A site made of a short helix, neighboring strands and loops poses a mixed chemical problem. A binder has to cover nonpolar side chains while accommodating the charges and backbone groups beside them, which are costly to take out of water without a partner. The target here, a DUF3088 domain-containing protein from Xanthomonas, presented such a surface to a 71-residue minibinder. All structures and binding outcomes described here were computed, not measured.

Target sequence: MSKSPVRDTLFLAETAFAIDGDGPFYCGDCIAIEGLLSLSPSIAEGLDIRRLAFPRPRQALVALLGKPHQSLPVLVLAATAADHPAGSKQAGQCRVIDDEAAIRAYLSQRFAVARQR

Starting binder sequence: QRYPIKRGGLVGELEFFDFNRNGKYDAAVVADEKDDIFVFDVDNKEKIESDLSEETSKIAEEIILELLAQQ

In the starting model, binder Phe17, Phe19 and Val29 lay against the target helix spanning Gln59 to Leu64. Binder Asp35 and Ile37 met target Pro57, and binder Ala27 and Ile48 met target Met1. Salt bridges joined binder Arg21 to target Asp48 and binder Asp51 to target Lys67. Each step made one mutation in the current lead, the best binder so far, and was judged against it.

## Step 1: E13T

Binder Glu13, on the second strand, only grazed target Gln59. With threonine there, the design scored level with the start, which remained the current lead. Threonine grazed the same residue, and a hydrogen bond appeared from binder Glu49 to the backbone of target Lys67, without evident benefit. The charge at position 13 seemed to matter little here.

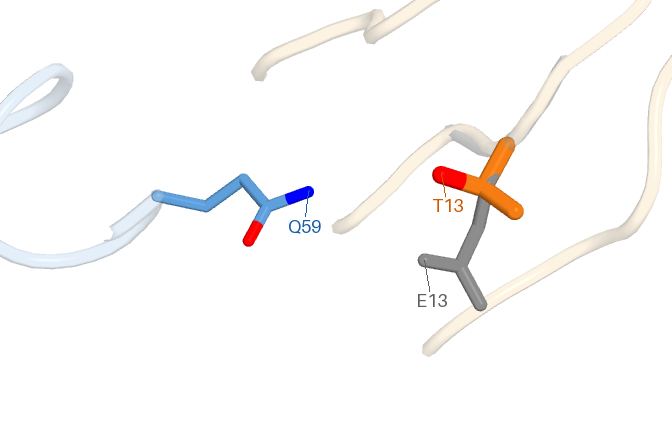
E13T beside target Gln59, with the old side chain in gray, the new one in orange and the target in blue. Throughout, dashed lines are the polar contacts of just the one model drawn; the discussion ignores those that don't recur across predictions.

## Step 2: F19K

Binder Phe19 reached from a loop onto target Ala60, Ala63 and Leu64. Lysine in its place was predicted to bind far worse and was dropped. The variant could not be placed reliably on the target, so its contacts were unknown. A charged amine was probably a poor substitute for a ring against three nonpolar side chains.

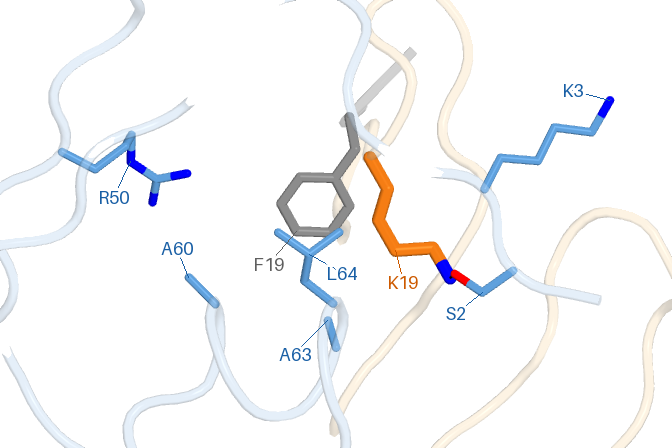
F19K with target Ser2, Lys3, Arg50, Ala60, Ala63 and Leu64.

## Step 3: I37R

On the binder's fourth strand, Ile37 rested against target Pro57. Its mutation to arginine was computed to be highly unfavorable, and isoleucine stayed. No trustworthy complex emerged. Proline presents a hydrocarbon ring, which plausibly suited a nonpolar partner better than a long, positively charged one.

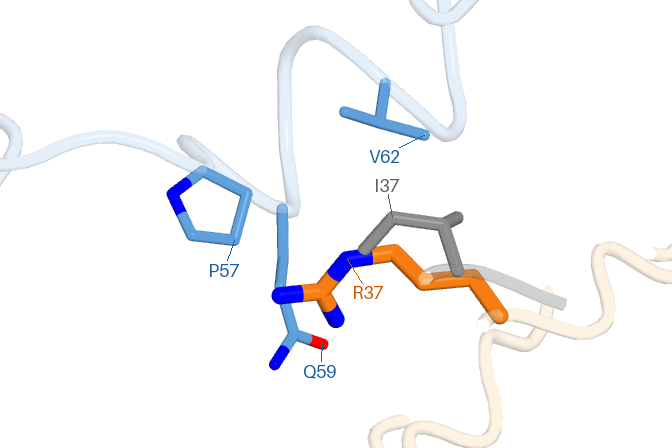
I37R with target Pro57, Gln59 and Val62.

## Step 4: V29N

Asparagine replaced binder Val29, a third-strand residue in contact with target Gln59 and Ala63. The variant scored far below the current lead and was set aside. Its position on the target was uncertain. Asparagine is close to valine in size, but its amide needs hydrogen-bond partners and it is less suited to strands, and either property could have contributed.

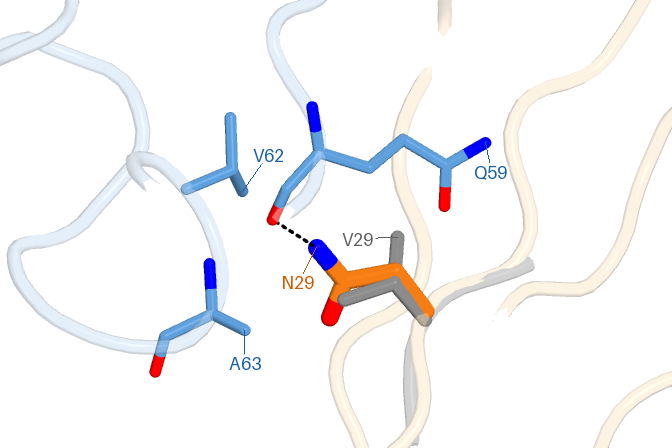
V29N with target Gln59, Val62 and Ala63.

## Step 5: D43E

Binder Asp43, in a loop, lightly brushed target Lys3. Glutamate kept its charge and added one methylene group. This design was predicted to bind better and became the current lead.

Glu43 made no persistent contact with the target, although binder Asn20 now lay against target Val6. The local contacts did not explain the gain, which may have been indirect.

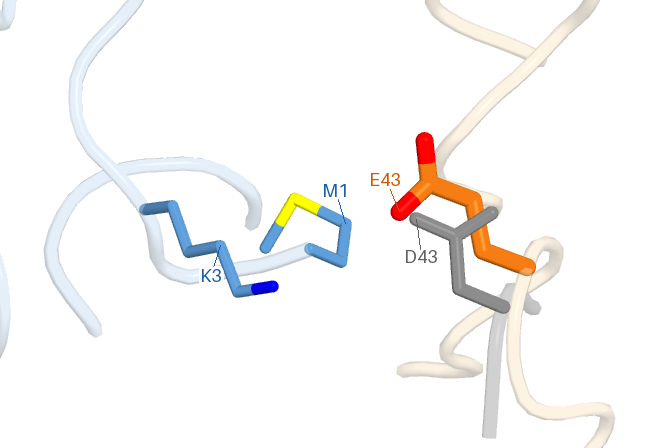
D43E with target Met1 and Lys3.

## Step 6: D51M

Binder Asp51, another loop residue, lay against target Lys67 and formed a salt bridge with it. Methionine here scored below the current lead and was not kept. It still touched the lysine but could not pair with its charge, the likely cause of the decline. A new hydrogen bond from binder Asn20 to the backbone of target Val6 did not compensate.

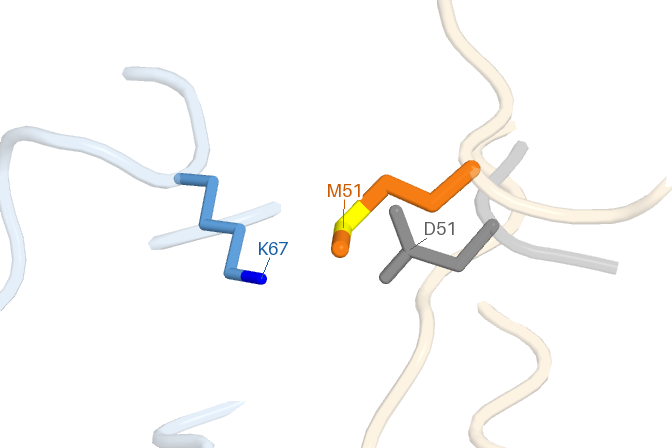
D51M with target Lys67.

## Step 7: F19V

In the current lead, binder Phe19 touched target Met1 and Arg50 as well as Ala60, Ala63 and Leu64. Valine kept the position nonpolar while making it smaller. The mutation was computed to be strongly unfavorable and was discarded. There was no dependable model to inspect, but valine was probably too short to span the surface that the ring had covered.

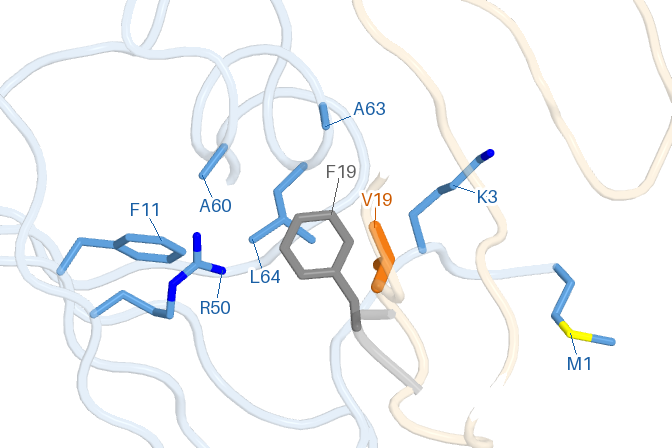
F19V with target Met1, Lys3, Phe11, Arg50, Ala60, Ala63 and Leu64.

## Step 8: F19L

Leucine, which reaches farther than valine, next replaced binder Phe19 over the same target patch. It was predicted to bind far worse, so phenylalanine remained. Again the binder had no convincing placement. The result suggested that even a sizeable hydrophobic group was insufficient, perhaps because a branched tip cannot reproduce a flat ring.

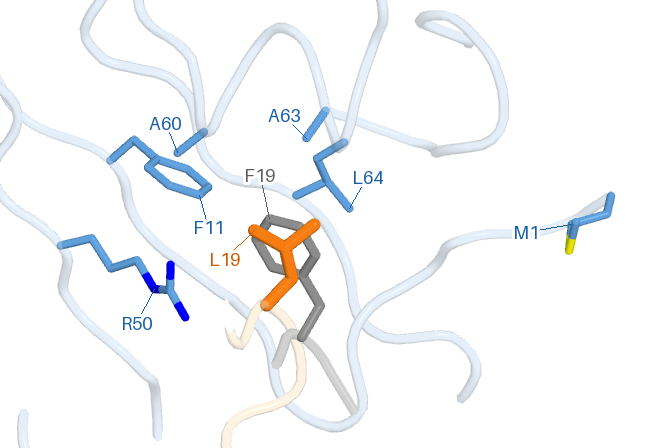
F19L with target Met1, Phe11, Arg50, Ala60, Ala63 and Leu64.

## Step 9: I63L

Ile63, in the binder's helix, had no lasting contact with the target. Its isomer leucine scored about the same, and the current lead stood. Leucine did not engage the target either, consistent with a conservative change away from the interface having little effect.

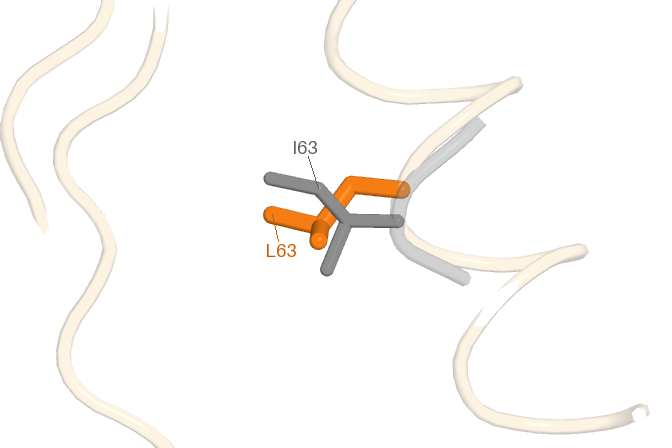
I63L, with no target residue near enough to be drawn.

## Step 10: I48M

Binder Ile48, on the fifth strand, leaned on target Met1. Mutation to the more flexible methionine was computed to be roughly neutral and was not adopted. Met48 only skimmed target Ala63. Elsewhere, binder Asn20 gained a hydrogen bond to the backbone of target Val6, while binder Phe19 lost contact with target Arg50. These changes may have balanced, or each may have mattered little.

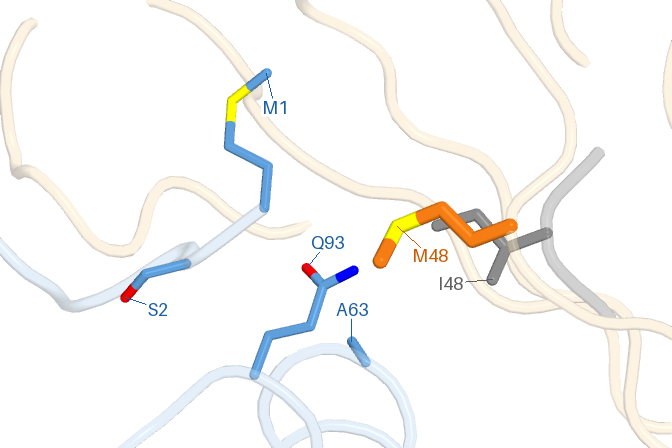
I48M with target Met1, Ser2, Ala63 and Gln93.

## Step 11: K47E

This mutation reversed the charge of binder Lys47, a fifth-strand residue without a regular target partner. The variant was predicted to bind about as well as the current lead, which was retained. Glu47 also found no partner, which probably explained why the sign of the charge made so little difference.

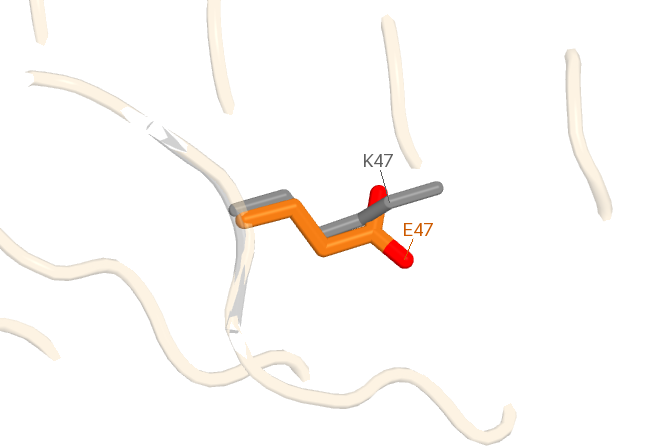
K47E, with no target residue close enough to show.

## Step 12: F19M

Methionine, long and unbranched, replaced binder Phe19 where it met the target helix, Met1 and Arg50. The design scored far below the current lead and was rejected. It gave no reliable bound arrangement. Taken with lysine, valine and leucine, this pointed to a need for the breadth and rigidity of an aromatic ring.

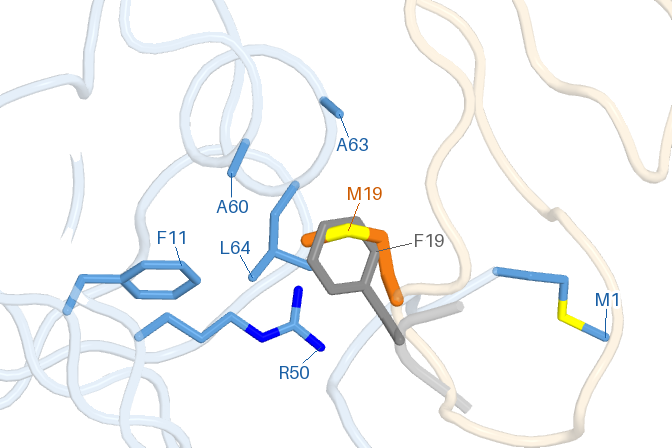
F19M with target Met1, Phe11, Arg50, Ala60, Ala63 and Leu64.

## Step 13: F17W

Binder Phe17, on the second strand, covered target Gln59, Ala60 and Ala63. Enlarging it to tryptophan was computed to be favorable, and F17W joined D43E in the current lead.

Trp17 kept target Ala60 and reached Leu52, leaving the other two helix residues. The adjacent binder loop also changed. Phe19 exchanged its packing against target Arg50 for a backbone hydrogen bond to it, while binder Asn20 and Arg21 formed hydrogen bonds to the backbones of target Val6 and Ile49, respectively. The gain may have owed as much to this seating of the loop as to the larger ring.

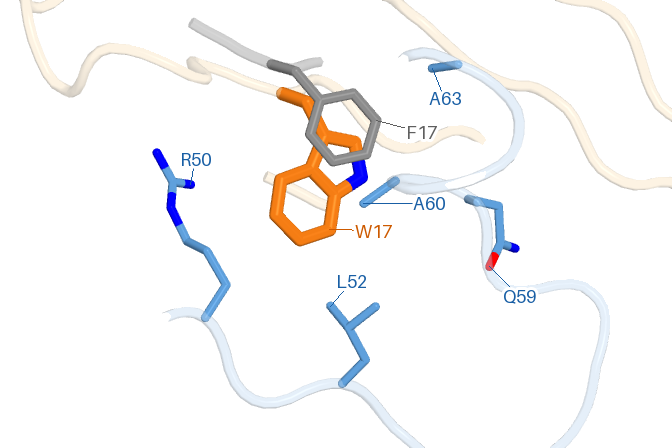
F17W with target Arg50, Leu52, Gln59, Ala60 and Ala63.

## Step 14: A31F

Binder Ala31, on the third strand, made only glancing contact with target Pro57 and Gln59. Phenylalanine there was predicted to bind far worse, and alanine stayed.

The new ring did press against target Pro57, Gln59 and Val62, and binder Trp17 and Ile37 picked up target Gln59 and Lys67, respectively. However, Trp17 left target Leu52, and binder Arg21 lost both its packing and its salt bridge with target Asp48. The added bulk probably shifted the binder, making local contacts at the expense of the overall fit.

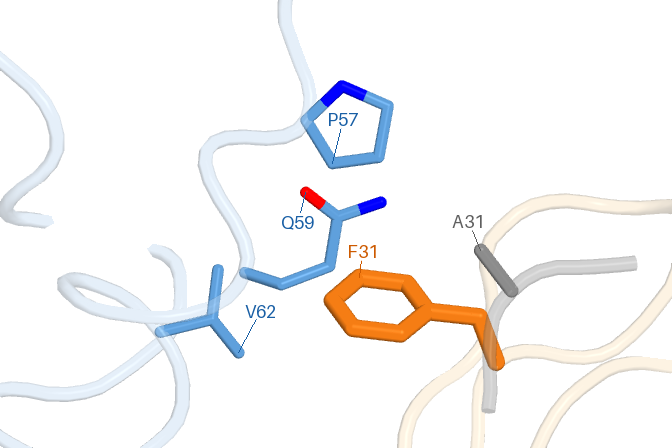
A31F with target Pro57, Gln59 and Val62.

## Step 15: R21S

Binder Arg21 lay against target Asp48 and Arg50, forming a salt bridge with the first despite the like charge of the second. This loop residue also hydrogen-bonded to the backbone of target Ile49. Shortening it to serine gave a design that scored below the current lead and was not carried forward.

Ser21 retained only a faint contact with target Arg50, while binder Phe19 regained target Met1. Arginine's attractive interactions had apparently outweighed the nearby repulsion.

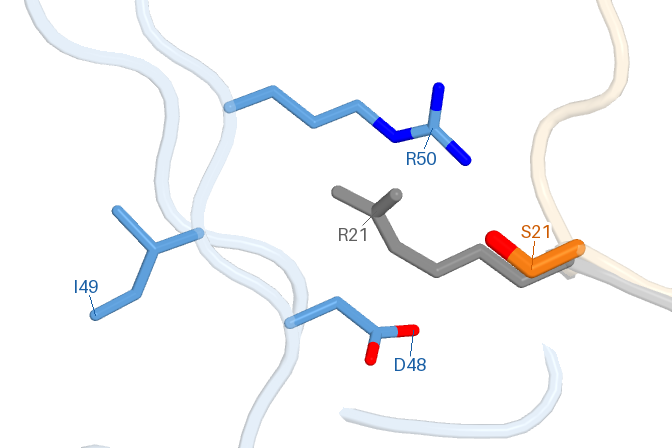
R21S with target Asp48, Ile49 and Arg50.

## Step 16: F19P

Binder Phe19 now combined a backbone hydrogen bond to target Arg50 with packing against target Ala60, Ala63 and Leu64. Proline at this position was computed to be very unfavorable and was dropped. The complex could not be modelled with confidence. Like the other replacements, proline removed the aromatic ring, and its constrained backbone, lacking an amide hydrogen, may also have disturbed the loop.

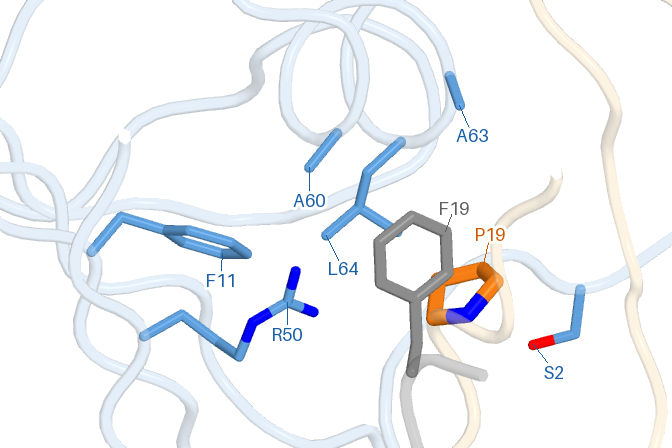
F19P with target Ser2, Phe11, Arg50, Ala60, Ala63 and Leu64.

## Step 17: I37F

Phenylalanine replaced binder Ile37, whose only partner was target Pro57. The variant scored above the current lead and took its place.

Phe37 kept that contact and extended to target Val62 and Lys67. Binder Asp36 gained a salt bridge with the same lysine, while target Gln59 gained a backbone hydrogen bond from binder Val29 and a contact with binder Ala31. A broad, uncharged ring likely suited the hydrocarbon of proline, valine and the lysine stem, covering more than isoleucine without bringing arginine's charge.

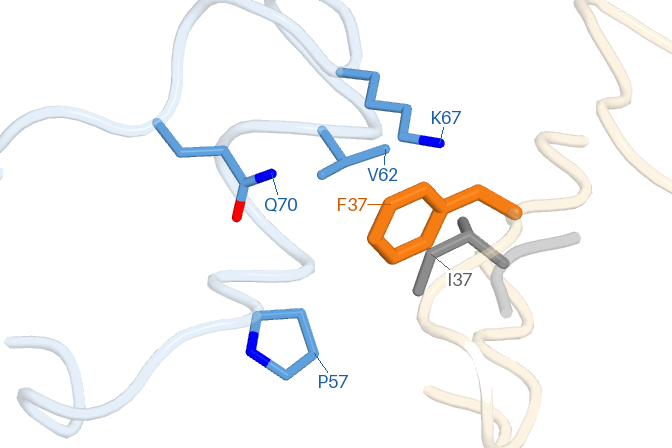
I37F with target Pro57, Val62, Lys67 and Gln70.

## Step 18: W17F

In the current lead, binder Trp17 packed only against target Ala60. Returning it to phenylalanine gave a design that was predicted to bind better, and the mutation was kept.

Phe17 again covered target Gln59, Ala60 and Ala63. Target Gln59 gained a hydrogen bond from binder Glu13, while losing its packing with binder Glu15 and Ala31 and its backbone hydrogen bond with binder Val29. Tryptophan had been preferred alongside Ile37, but phenylalanine was preferred alongside Phe37. The two positions thus appeared coupled, perhaps through how the binder's sheet sat on the target helix.

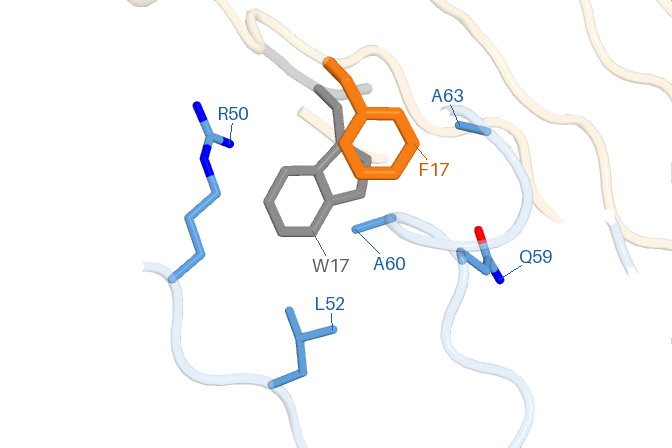
W17F with target Arg50, Leu52, Gln59, Ala60 and Ala63.

## What the predictions favored

The best design overall came from step 18. It differed from the start only by D43E and I37F, yet was predicted to bind far better, with a confidently modelled interface.

Final binder sequence: QRYPIKRGGLVGELEFFDFNRNGKYDAAVVADEKDDFFVFDVENKEKIESDLSEETSKIAEEIILELLAQQ

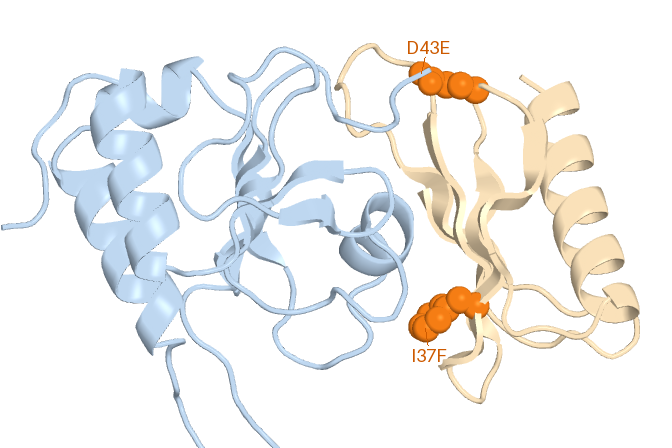
The whole final complex, with the target in pale blue, the binder in pale orange and the side chains that differ from the start as orange spheres.

The predictions favored a nonpolar center over the target helix and Pro57. Binder Phe19, which ended against target Phe11, Ala60, Ala63 and Leu64, tolerated none of the replacements tried, though no other aromatic was among them. Phenylalanine was also preferred at binder position 37 and, in that setting, at position 17. Nonpolar valine suited binder position 29, and small alanine suited position 31.

Around that center, the models favored complementary polar groups: binder Arg21 opposite target Asp48, and binder Asp51 opposite target Lys67. Binder Asp36 also paired with that lysine, and the binder loop from Asp18 to Arg21 hydrogen-bonded to target Val6, Ile49 and Arg50, although these interactions were not tested separately. Glutamate was preferred to aspartate at binder position 43 for no clear structural reason, while positions 13, 47, 48 and 63 each accepted the one substitution tried.

By these predictions, the changes to avoid in the binder were removing the aromatic ring at position 19, putting a polar side chain at 29 or a positive charge at 37, crowding position 31, and giving up the salt bridges at 21 and 51.